Learning what the zinc-ribbon protein wants from an antibody

The target was a Zn-ribbon protein from Alteromonadaceae, and the sequence used may be one domain of it.

Target sequence: MSLTTNTEFSCPYCMEINDIEVDADNDLNQQQIVDCQVCCSPIEITITSGIHDEFNILAMTDCE

Starting antibody, heavy chain (HC) and light chain (LC), each numbered straight through from its first residue: VH: EVQLVQSGAEVKKPGESLKISCKGSGYTFTKYGIGWVRQMPGKGLEWMGIIIPARSFTRYSPSFQGQVTISADKSISTAYLQWSSLKASDTAMYYCARIDYNLQAMDFWGQGTLVTVSS VL: DIVMTQSPDSLAVSLGERATINCKSSQSLKLSGDIYEYLAWYQQKPGQPPKLLIYWASTRQSGVPDRFSGSGSGTDFTLTISSLQAEDVAVYYCQQNLQAPATFGQGTKVEIK

This is the structural model for those sequences.
Amino acid sequence: MSLTTNTEFSCPYCMEINDIEVDADNDLNQQQIVDCQVCCSPIEITITSGIHDEFNILAMTDCE
Amino acid sequence: EVQLVQSGAEVKKPGESLKISCKGSGYTFTKYGIGWVRQMPGKGLEWMGIIIPARSFTRYSPSFQGQVTISADKSISTAYLQWSSLKASDTAMYYCARIDYNLQAMDFWGQGTLVTVSS
Amino acid sequence: DIVMTQSPDSLAVSLGERATINCKSSQSLKLSGDIYEYLAWYQQKPGQPPKLLIYWASTRQSGVPDRFSGSGSGTDFTLTISSLQAEDVAVYYCQQNLQAPATFGQGTKVEIK
């Protein structure tokens, strides 16, 4: 089993704090869509390697 | 050019209802949020709540939950703030603002609607 | 709710001098694993609506002069006006955007000495 890390992001739409589990083998450098647990809006998540075994999470909308 | 144009000033008596509007133009209305902010005379800014027009989803500050209704009509790019029964303490300036979700900030503001509630 | 506290409540600064406004949050505005500080600064000139100056703690909004800069992390943030101009007389507000309700600080009034 690969390491998974539970981390958080703020929904860019409604500012609800969401939880996400990150699988280092499968999730890094991939864009994925996650629905906010409260407003159900689709959030574009990109996960990259961070500092000291942490991950960086970019949560975006298509309003860029 | 991005603009938010609010409805005109209101003078009301306690117990009356009111619905004020905020019309967005110069951008795709459903790609941005609308937030409402109260400023009582001589006081600071208070976050009242937001609407996600694309989903008709609203979120309120606990201080305003049940006190006001936020809504939108995306067919005319307009957000609304309404009271069913005004109180004298509702006297304030009310701003709408566009929320750019990727900046996580209120990047354009309406001119404000002054609401005066007195007997 | 995250409480935002600004200091000072007001300050008077001579033209061309530096103005420094502090904002402190009751909890960190940076989530673990997130690179952003969820803090914005707004300027409200007398008789006008607020205007966005800074988002993500340190990023200047388009059209905002270079003399405005934001800094800080975690719970302690600063807005700096490096050389105060007459048109900078305003009340300045910080706002956290990490979680709803997206609370504002109480405001800091900047005047010319």

Every structure described here, and every gain or loss in binding, was computed; none of it was measured at the bench.

Round 1. The first swap was HC I52W, in the CDR-H2 loop. It was predicted to impair binding, so the starting design remained the current lead. In the starting model, HC I52 packed against Y13 and C39 of the target. The tryptophan that replaced it could not be placed with confidence, so there is no reliable new contact to describe. The likeliest reason is size: tryptophan is much bulkier than isoleucine, and the space beside Y13 and C39 may not have room for it.

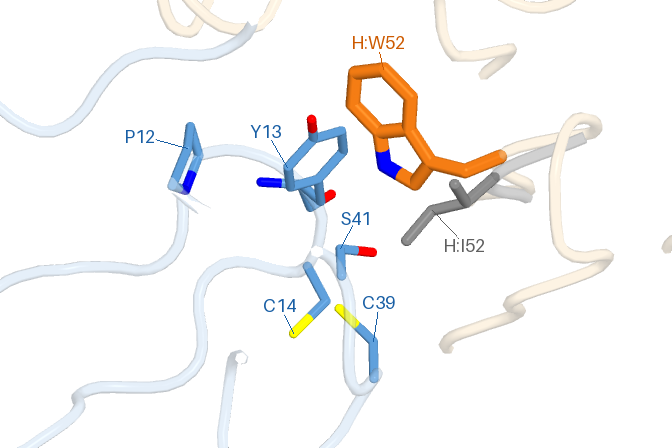
HC I52W, laid onto the earlier design's pose, with the old side chain in gray, the new one in orange and target residues P12, Y13, C14, C39 and S41 in blue. In every panel, a dashed line is a polar contact in that particular model; only those that persist from model to model count as bonds in the text.

Round 2. Two light-chain swaps came together: S32R in CDR-L1 and L98F in CDR-L3. The pair was expected to bind about as well as the current lead, and it was not carried forward. LC S32 had used its backbone to hydrogen-bond T7. The arginine instead formed a salt bridge with E54 of the target, a natural match of opposite charges. LC L98 had packed on I17 while its backbone hydrogen-bonded S10; the phenylalanine kept the S10 bond but lost I17. Elsewhere, HC R55 lost a hydrogen bond to the backbone of C40, while LC I35 picked up I57 and L58. Gains and losses may simply have offset each other, and the pair cannot show what either swap did alone.

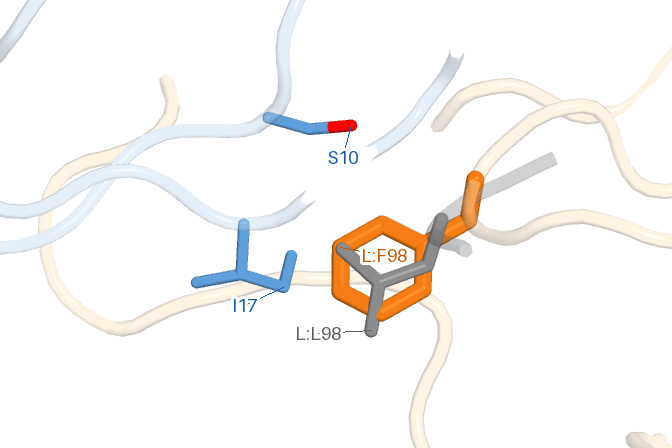
LC L98F, shown with target residues S10 and I17.

Round 3. Next came LC Y38M, in CDR-L1. In silico it neither outperformed nor underperformed the current lead, which stayed in place. LC Y38 had packed on S10 of the target, and the methionine made no lasting contact there. Nearby, LC S32 gained a side-chain hydrogen bond to the backbone of E8, LC G33 paired with E8 backbone to backbone, and LC D34 packed on F9. Those new neighboring contacts may have made up for the lost tyrosine packing.

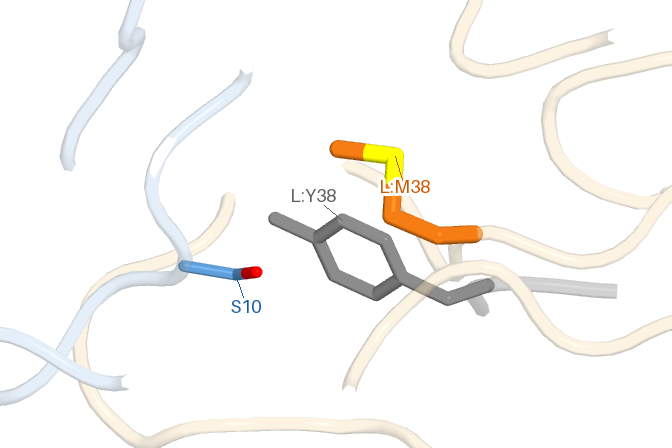
LC Y38M, shown with target residue S10.

Round 4. The swap was LC I35F, also in CDR-L1. Predicted binding was essentially unchanged, and the isoleucine was kept. LC I35 had packed on N56 of the target; the phenylalanine packed on L58 instead. At the same time, HC Q104 lost its hydrogen bond to the backbone of P12. Trading a polar neighbor for a greasy one suits an aromatic side chain, but any benefit may have been canceled by the loss on the heavy chain.

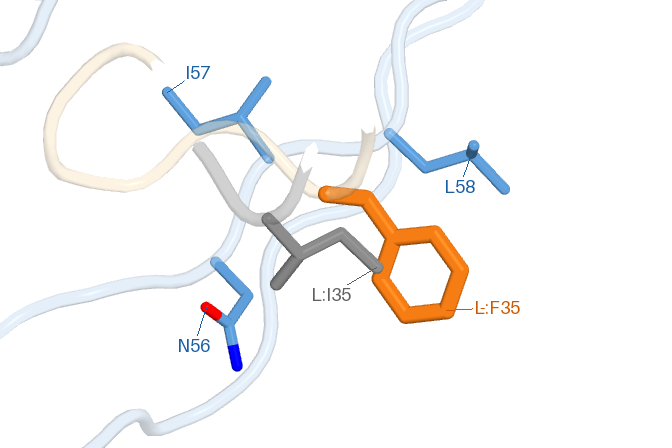
LC I35F, shown with target residues N56, I57 and L58.

Round 5. HC R59Y changed a charged residue in CDR-H2 to an aromatic one. It was predicted to bind about as strongly as the current lead, and the arginine stayed. This is a puzzling result. HC R59 had a full set of contacts: a salt bridge with E16 of the target, a side-chain hydrogen bond to the backbone of C14, and packing on C14. The tyrosine had no dependable placement, so the model does not show what, if anything, replaced them. The contacts do not explain why their loss appeared to cost so little.

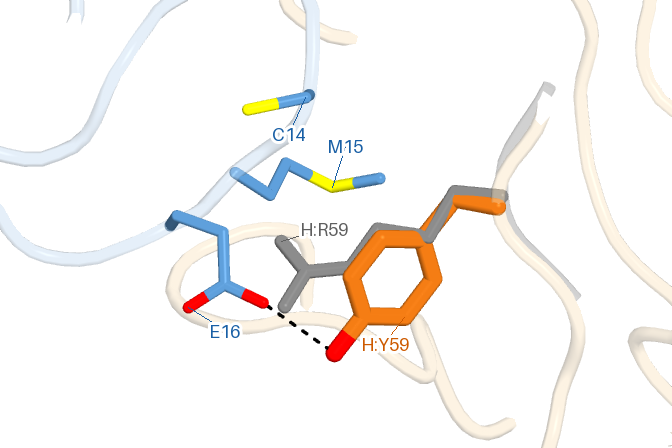
HC R59Y, shown with target residues C14, M15 and E16.

Round 6. Two swaps were made at once, HC Q104E in CDR-H3 and LC A100W in CDR-L3. Together they were expected to make a weaker binder, and neither was carried forward. HC Q104 had packed on P12 and hydrogen-bonded its backbone. LC A100 had packed on M15 and paired with it backbone to backbone. Neither new side chain could be modelled with confidence. One swap added a negative charge and the other added a great deal of bulk; either could plausibly do harm, but the pair does not reveal which one did.

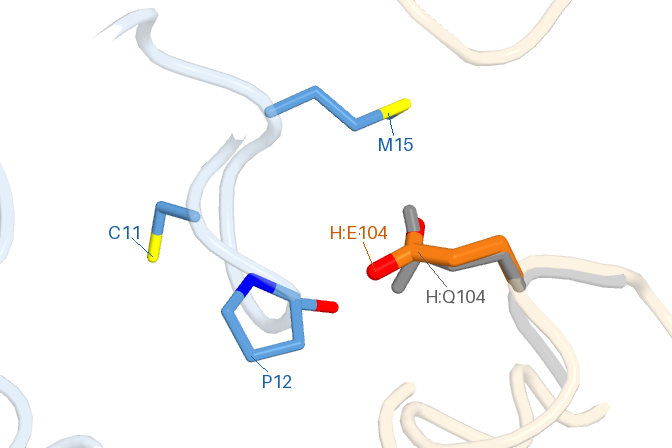
HC Q104E, laid onto the earlier design's pose, with target residues C11, P12 and M15.

Round 7. LC I35M returned to the CDR-L1 position that had already been tried with phenylalanine. Again the prediction was no real change in binding, and the isoleucine was retained. It had packed on N56 of the target, whereas the methionine's position was uncertain. With two different replacements both coming out level, this position looks tolerant of the exact shape of a nonpolar side chain.

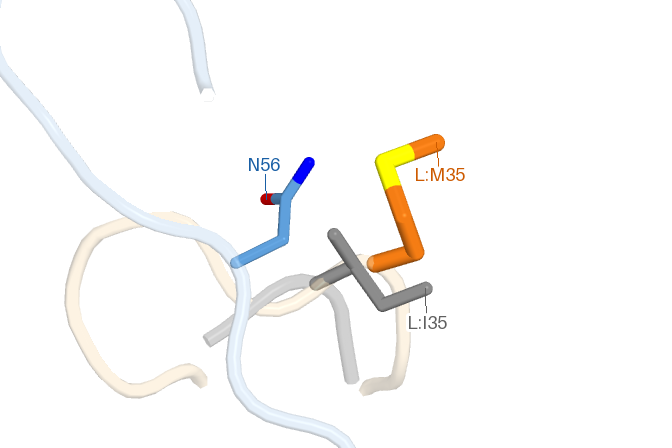
LC I35M, shown with target residue N56.

Round 8. HC Y32I replaced a tyrosine in CDR-H1 with isoleucine. The variant underperformed the current lead in silico and was dropped. HC Y32 had made no steady contact with the target, and the isoleucine could not be placed reliably either, so the contacts do not account for the loss. Isoleucine does lack tyrosine's aromatic ring and hydroxyl group, and the loop may have depended on one of them in a way the contact picture misses.

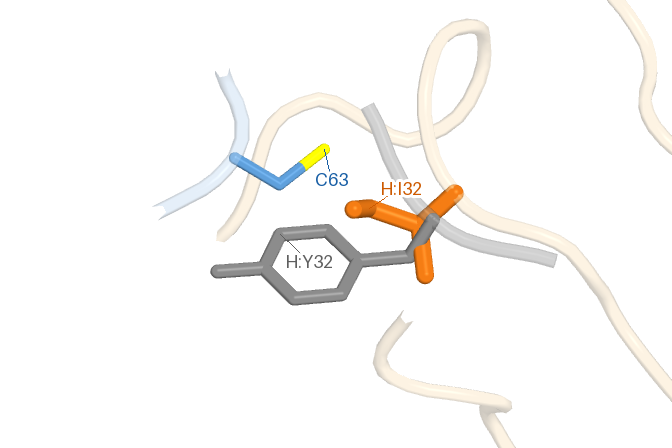
HC Y32I, laid onto the earlier design's pose, with target residue C63.

Round 9. HC I50M was a conservative swap at the base of CDR-H2. It left predicted binding about where it was, and isoleucine remained in the current lead. HC I50 had only grazed Y13, C14 and M15 of the target, and the methionine grazed Y13 alone. HC Q104 also lost its hydrogen bond to the backbone of P12. A level result seems reasonable for one nonpolar side chain replacing another at a spot with such light contact.

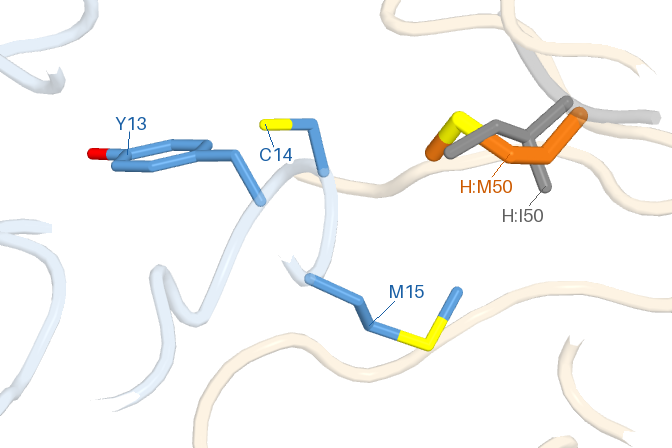
HC I50M, shown with target residues Y13, C14 and M15.

Round 10. Two heavy-chain swaps arrived together, R55Y in CDR-H2 and D100N in CDR-H3. The pair was predicted to improve binding and became the current lead. HC R55 had hydrogen-bonded the backbones of C39 and C40 and packed on C40 and S41. The tyrosine gave up those bonds and packed on Y13, S41 and P42 of the target. HC D100 had no steady contact, while N100 lightly touched C63. HC I52 also added C14 to its packing. An aromatic ring is well suited to lie against a tyrosine and a proline, which may have helped, but the pair was never split, so the credit stays shared.

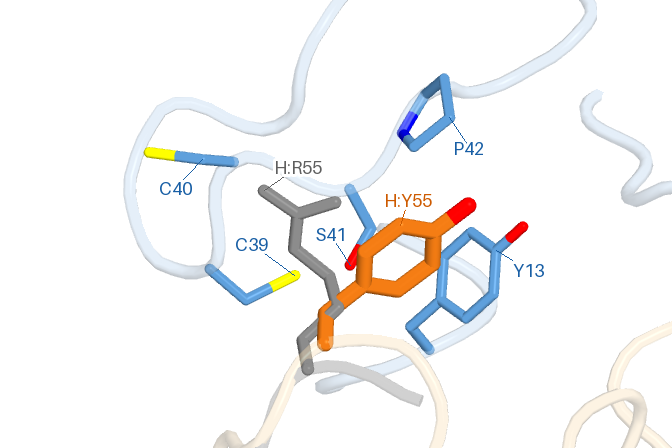
HC R55Y, shown with target residues Y13, C39, C40, S41 and P42.

Round 11. HC I52F tried a second aromatic side chain at the CDR-H2 position where tryptophan had been tested. It was expected to be a far weaker binder than the current lead, which kept its isoleucine. By now HC I52 packed on Y13, C14 and C39 of the target; the phenylalanine had no trustworthy placement. As with tryptophan, the simplest inference is that a larger, flat ring does not fit where the compact isoleucine does.

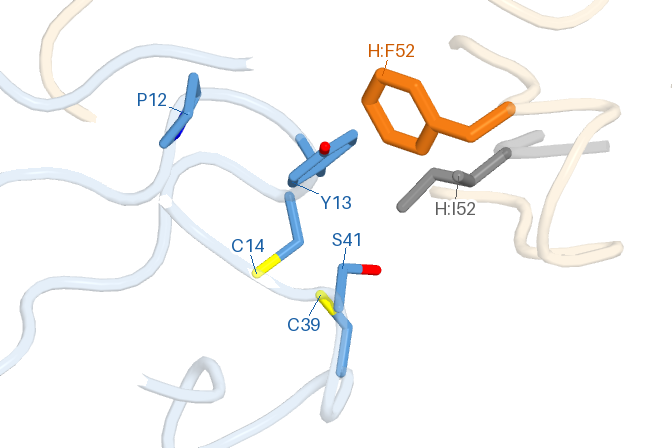
HC I52F, shown with target residues P12, Y13, C14, C39 and S41.

Round 12. HC N100L changed one of the newly carried positions in CDR-H3. Predicted binding held steady, and the asparagine was kept. HC N100 had only brushed C63, while the leucine packed on E64 of the target. Other contacts appeared too: HC Q104 hydrogen-bonded S10, LC I35 packed on L58, and LC N97 packed on M15. More contacts did not bring a better prediction, perhaps because a nonpolar leucine is a poor partner for a charged glutamate.

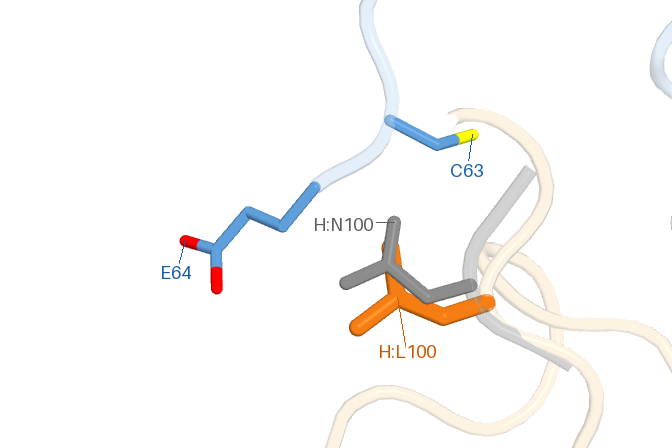
HC N100L, shown with target residues C63 and E64.

Round 13. LC Y36E put a negative charge into CDR-L1. The variant was predicted to match the current lead, not beat it, so the tyrosine stayed. LC Y36 had packed on L58 of the target, and the glutamate made no steady contact at all. Since losing that packing changed so little, it was probably contributing little to predicted binding.

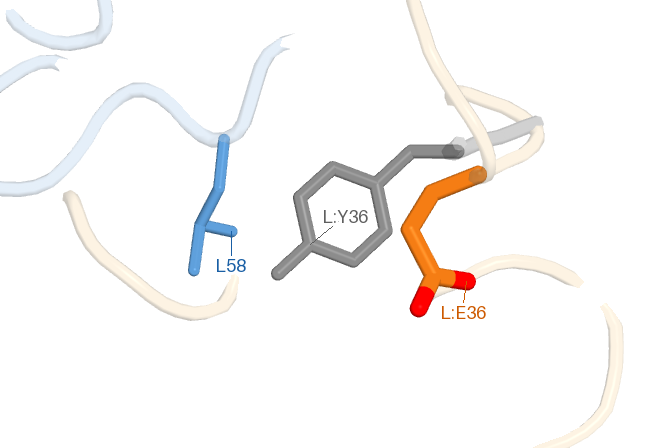
LC Y36E, shown with target residue L58.

Round 14. LC Y38E revisited the CDR-L1 position where methionine had been tried. The outcome was again about even, and the tyrosine was retained. Its packing on S10 of the target shrank to a light touch from the glutamate, and LC Y36 lost L58. In return, the LC S32 side chain hydrogen-bonded the backbone of E8, and LC G33 paired with E8 through its backbone. Methionine and glutamate are very different, yet both came out level, so the side chain here seems to matter little.

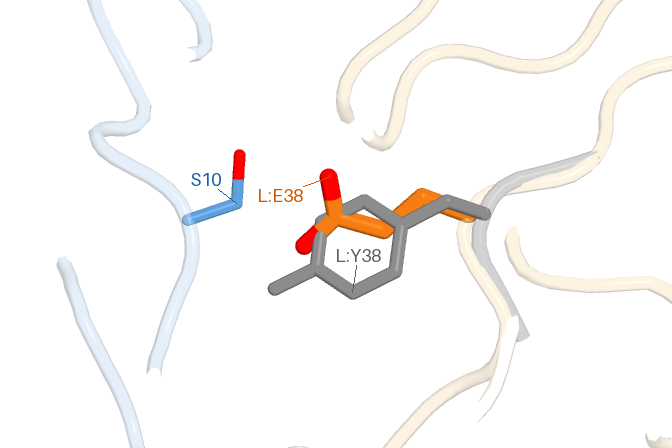
LC Y38E, shown with target residue S10.

Round 15. HC Q104R lengthened a CDR-H3 side chain and gave it a positive charge. It was predicted to strengthen binding and became the current lead. HC Q104 had hydrogen-bonded the backbone of P12 and packed on that proline. The arginine kept the packing, and its side chain hydrogen-bonded the backbones of S10 and A59 of the target. LC S32 and G33 also gained hydrogen bonds to E8, and LC D34 packed on F9, while LC Y38 lost S10 and LC L98 lost I17. The extra reach of arginine is a fair explanation, since it bonded to two target residues where glutamine had bonded to one.

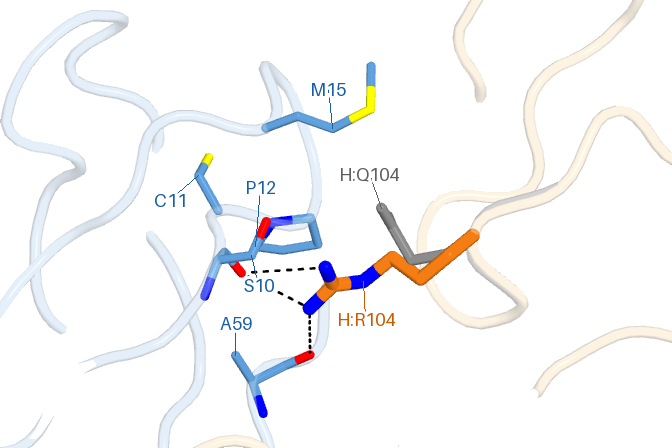
HC Q104R, shown with target residues S10, C11, P12, M15 and A59.

Round 16. LC G33Y placed a large aromatic side chain where CDR-L1 had none. The swap outperformed the current lead in silico and took its place. LC G33 had paired with E8 and I57 through its backbone alone. The tyrosine kept the I57 pairing, lost the one with E8, and packed on T5, T7, F55 and I57 of the target. HC R104 exchanged its bond to A59 for one to the side chain of S10, and LC L31 gave up S10 and I17. The probable gain is the new packing surface, which glycine, having no side chain, could not offer.

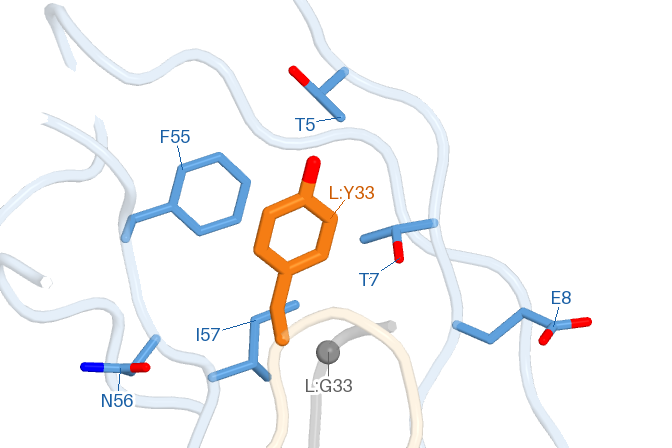
LC G33Y, shown with target residues T5, T7, E8, F55, N56 and I57.

Round 17. HC F57N in CDR-H2 was paired with LC L98S in CDR-L3. Together they were predicted to weaken binding severely, and the current lead stood. HC F57 had packed on C14, V38 and C39 of the target. The asparagine kept only C39, adding a side-chain hydrogen bond to its backbone. LC L98 and its serine replacement both held S10 through a backbone hydrogen bond. HC I52 lost C14, and HC R59 lost its bond to the C14 backbone. Swapping a large aromatic for a small polar residue is a plausible cause, but the two swaps were not tested separately.

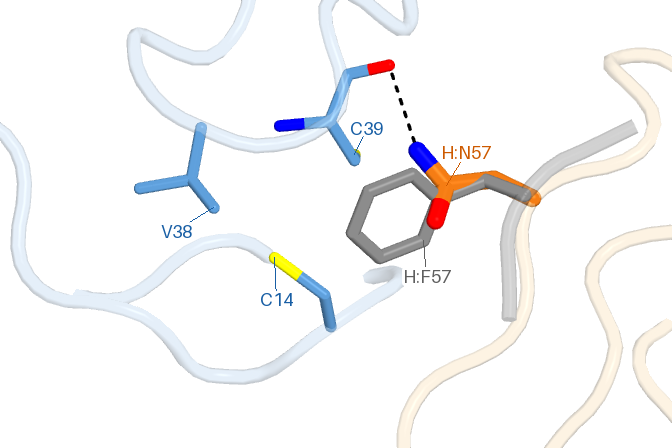
HC F57N, shown with target residues C14, V38 and C39.

The best design overall was the one from round 16, carrying HC R55Y/D100N/Q104R and LC G33Y. It was predicted to be a far stronger binder than the starting antibody, with a confidently modelled interface.

Final antibody, heavy and light chains: VH: EVQLVQSGAEVKKPGESLKISCKGSGYTFTKYGIGWVRQMPGKGLEWMGIIIPAYSFTRYSPSFQGQVTISADKSISTAYLQWSSLKASDTAMYYCARINYNLRAMDFWGQGTLVTVSS VL: DIVMTQSPDSLAVSLGERATINCKSSQSLKLSYDIYEYLAWYQQKPGQPPKLLIYWASTRQSGVPDRFSGSGSGTDFTLTISSLQAEDVAVYYCQQNLQAPATFGQGTKVEIK

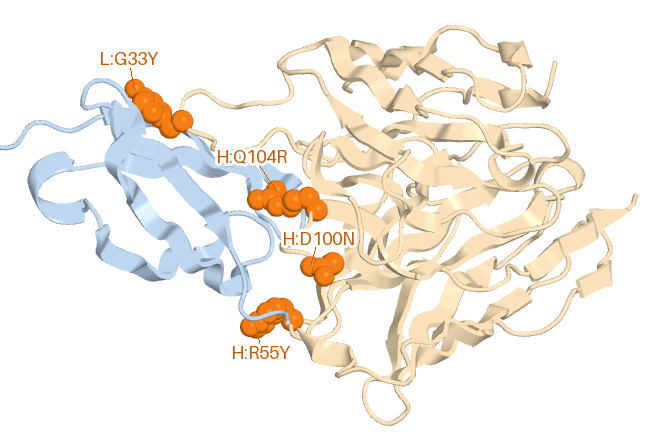
The whole final complex, with the target in pale blue, the binder in pale orange and the side chains that differ from the start as orange spheres.

What, then, do the predictions favor against this target? On the heavy chain, they favor a compact nonpolar residue at 52, where isoleucine sits against Y13, C14 and C39; both larger aromatics tried there did worse. Position 57 appears to want its phenylalanine, packed on C14, V38 and C39, although the evidence comes from a paired swap. Tyrosine at 55 suits the patch formed by Y13, S41 and P42, but it arrived with D100N, so its own share is unknown. At 104, a long, positively charged arginine reaches S10 while packing on P12. Glutamate there is best avoided, with the caution that it was tested only alongside LC A100W. Tyrosine at 32 is worth keeping: in the final model it packs on C63 and hydrogen-bonds the backbone of E64.

On the light chain, the clearest preference is for tyrosine at 33, whose ring covers T5, T7, F55 and I57. A small residue at 100, next to M15, looks prudent, though the bulky alternative was never tried alone.

Other positions seem forgiving. LC 35, 36 and 38 and HC 50 accepted every swap tried with little predicted change. So did HC 59, despite its salt bridge with E16, which is a reminder that a contact in a model is not proof of its importance. The broad lesson is to place aromatic side chains where the surface has room for them, keep the crowded spot at HC 52 compact, and use a long positive side chain to reach the S10 region.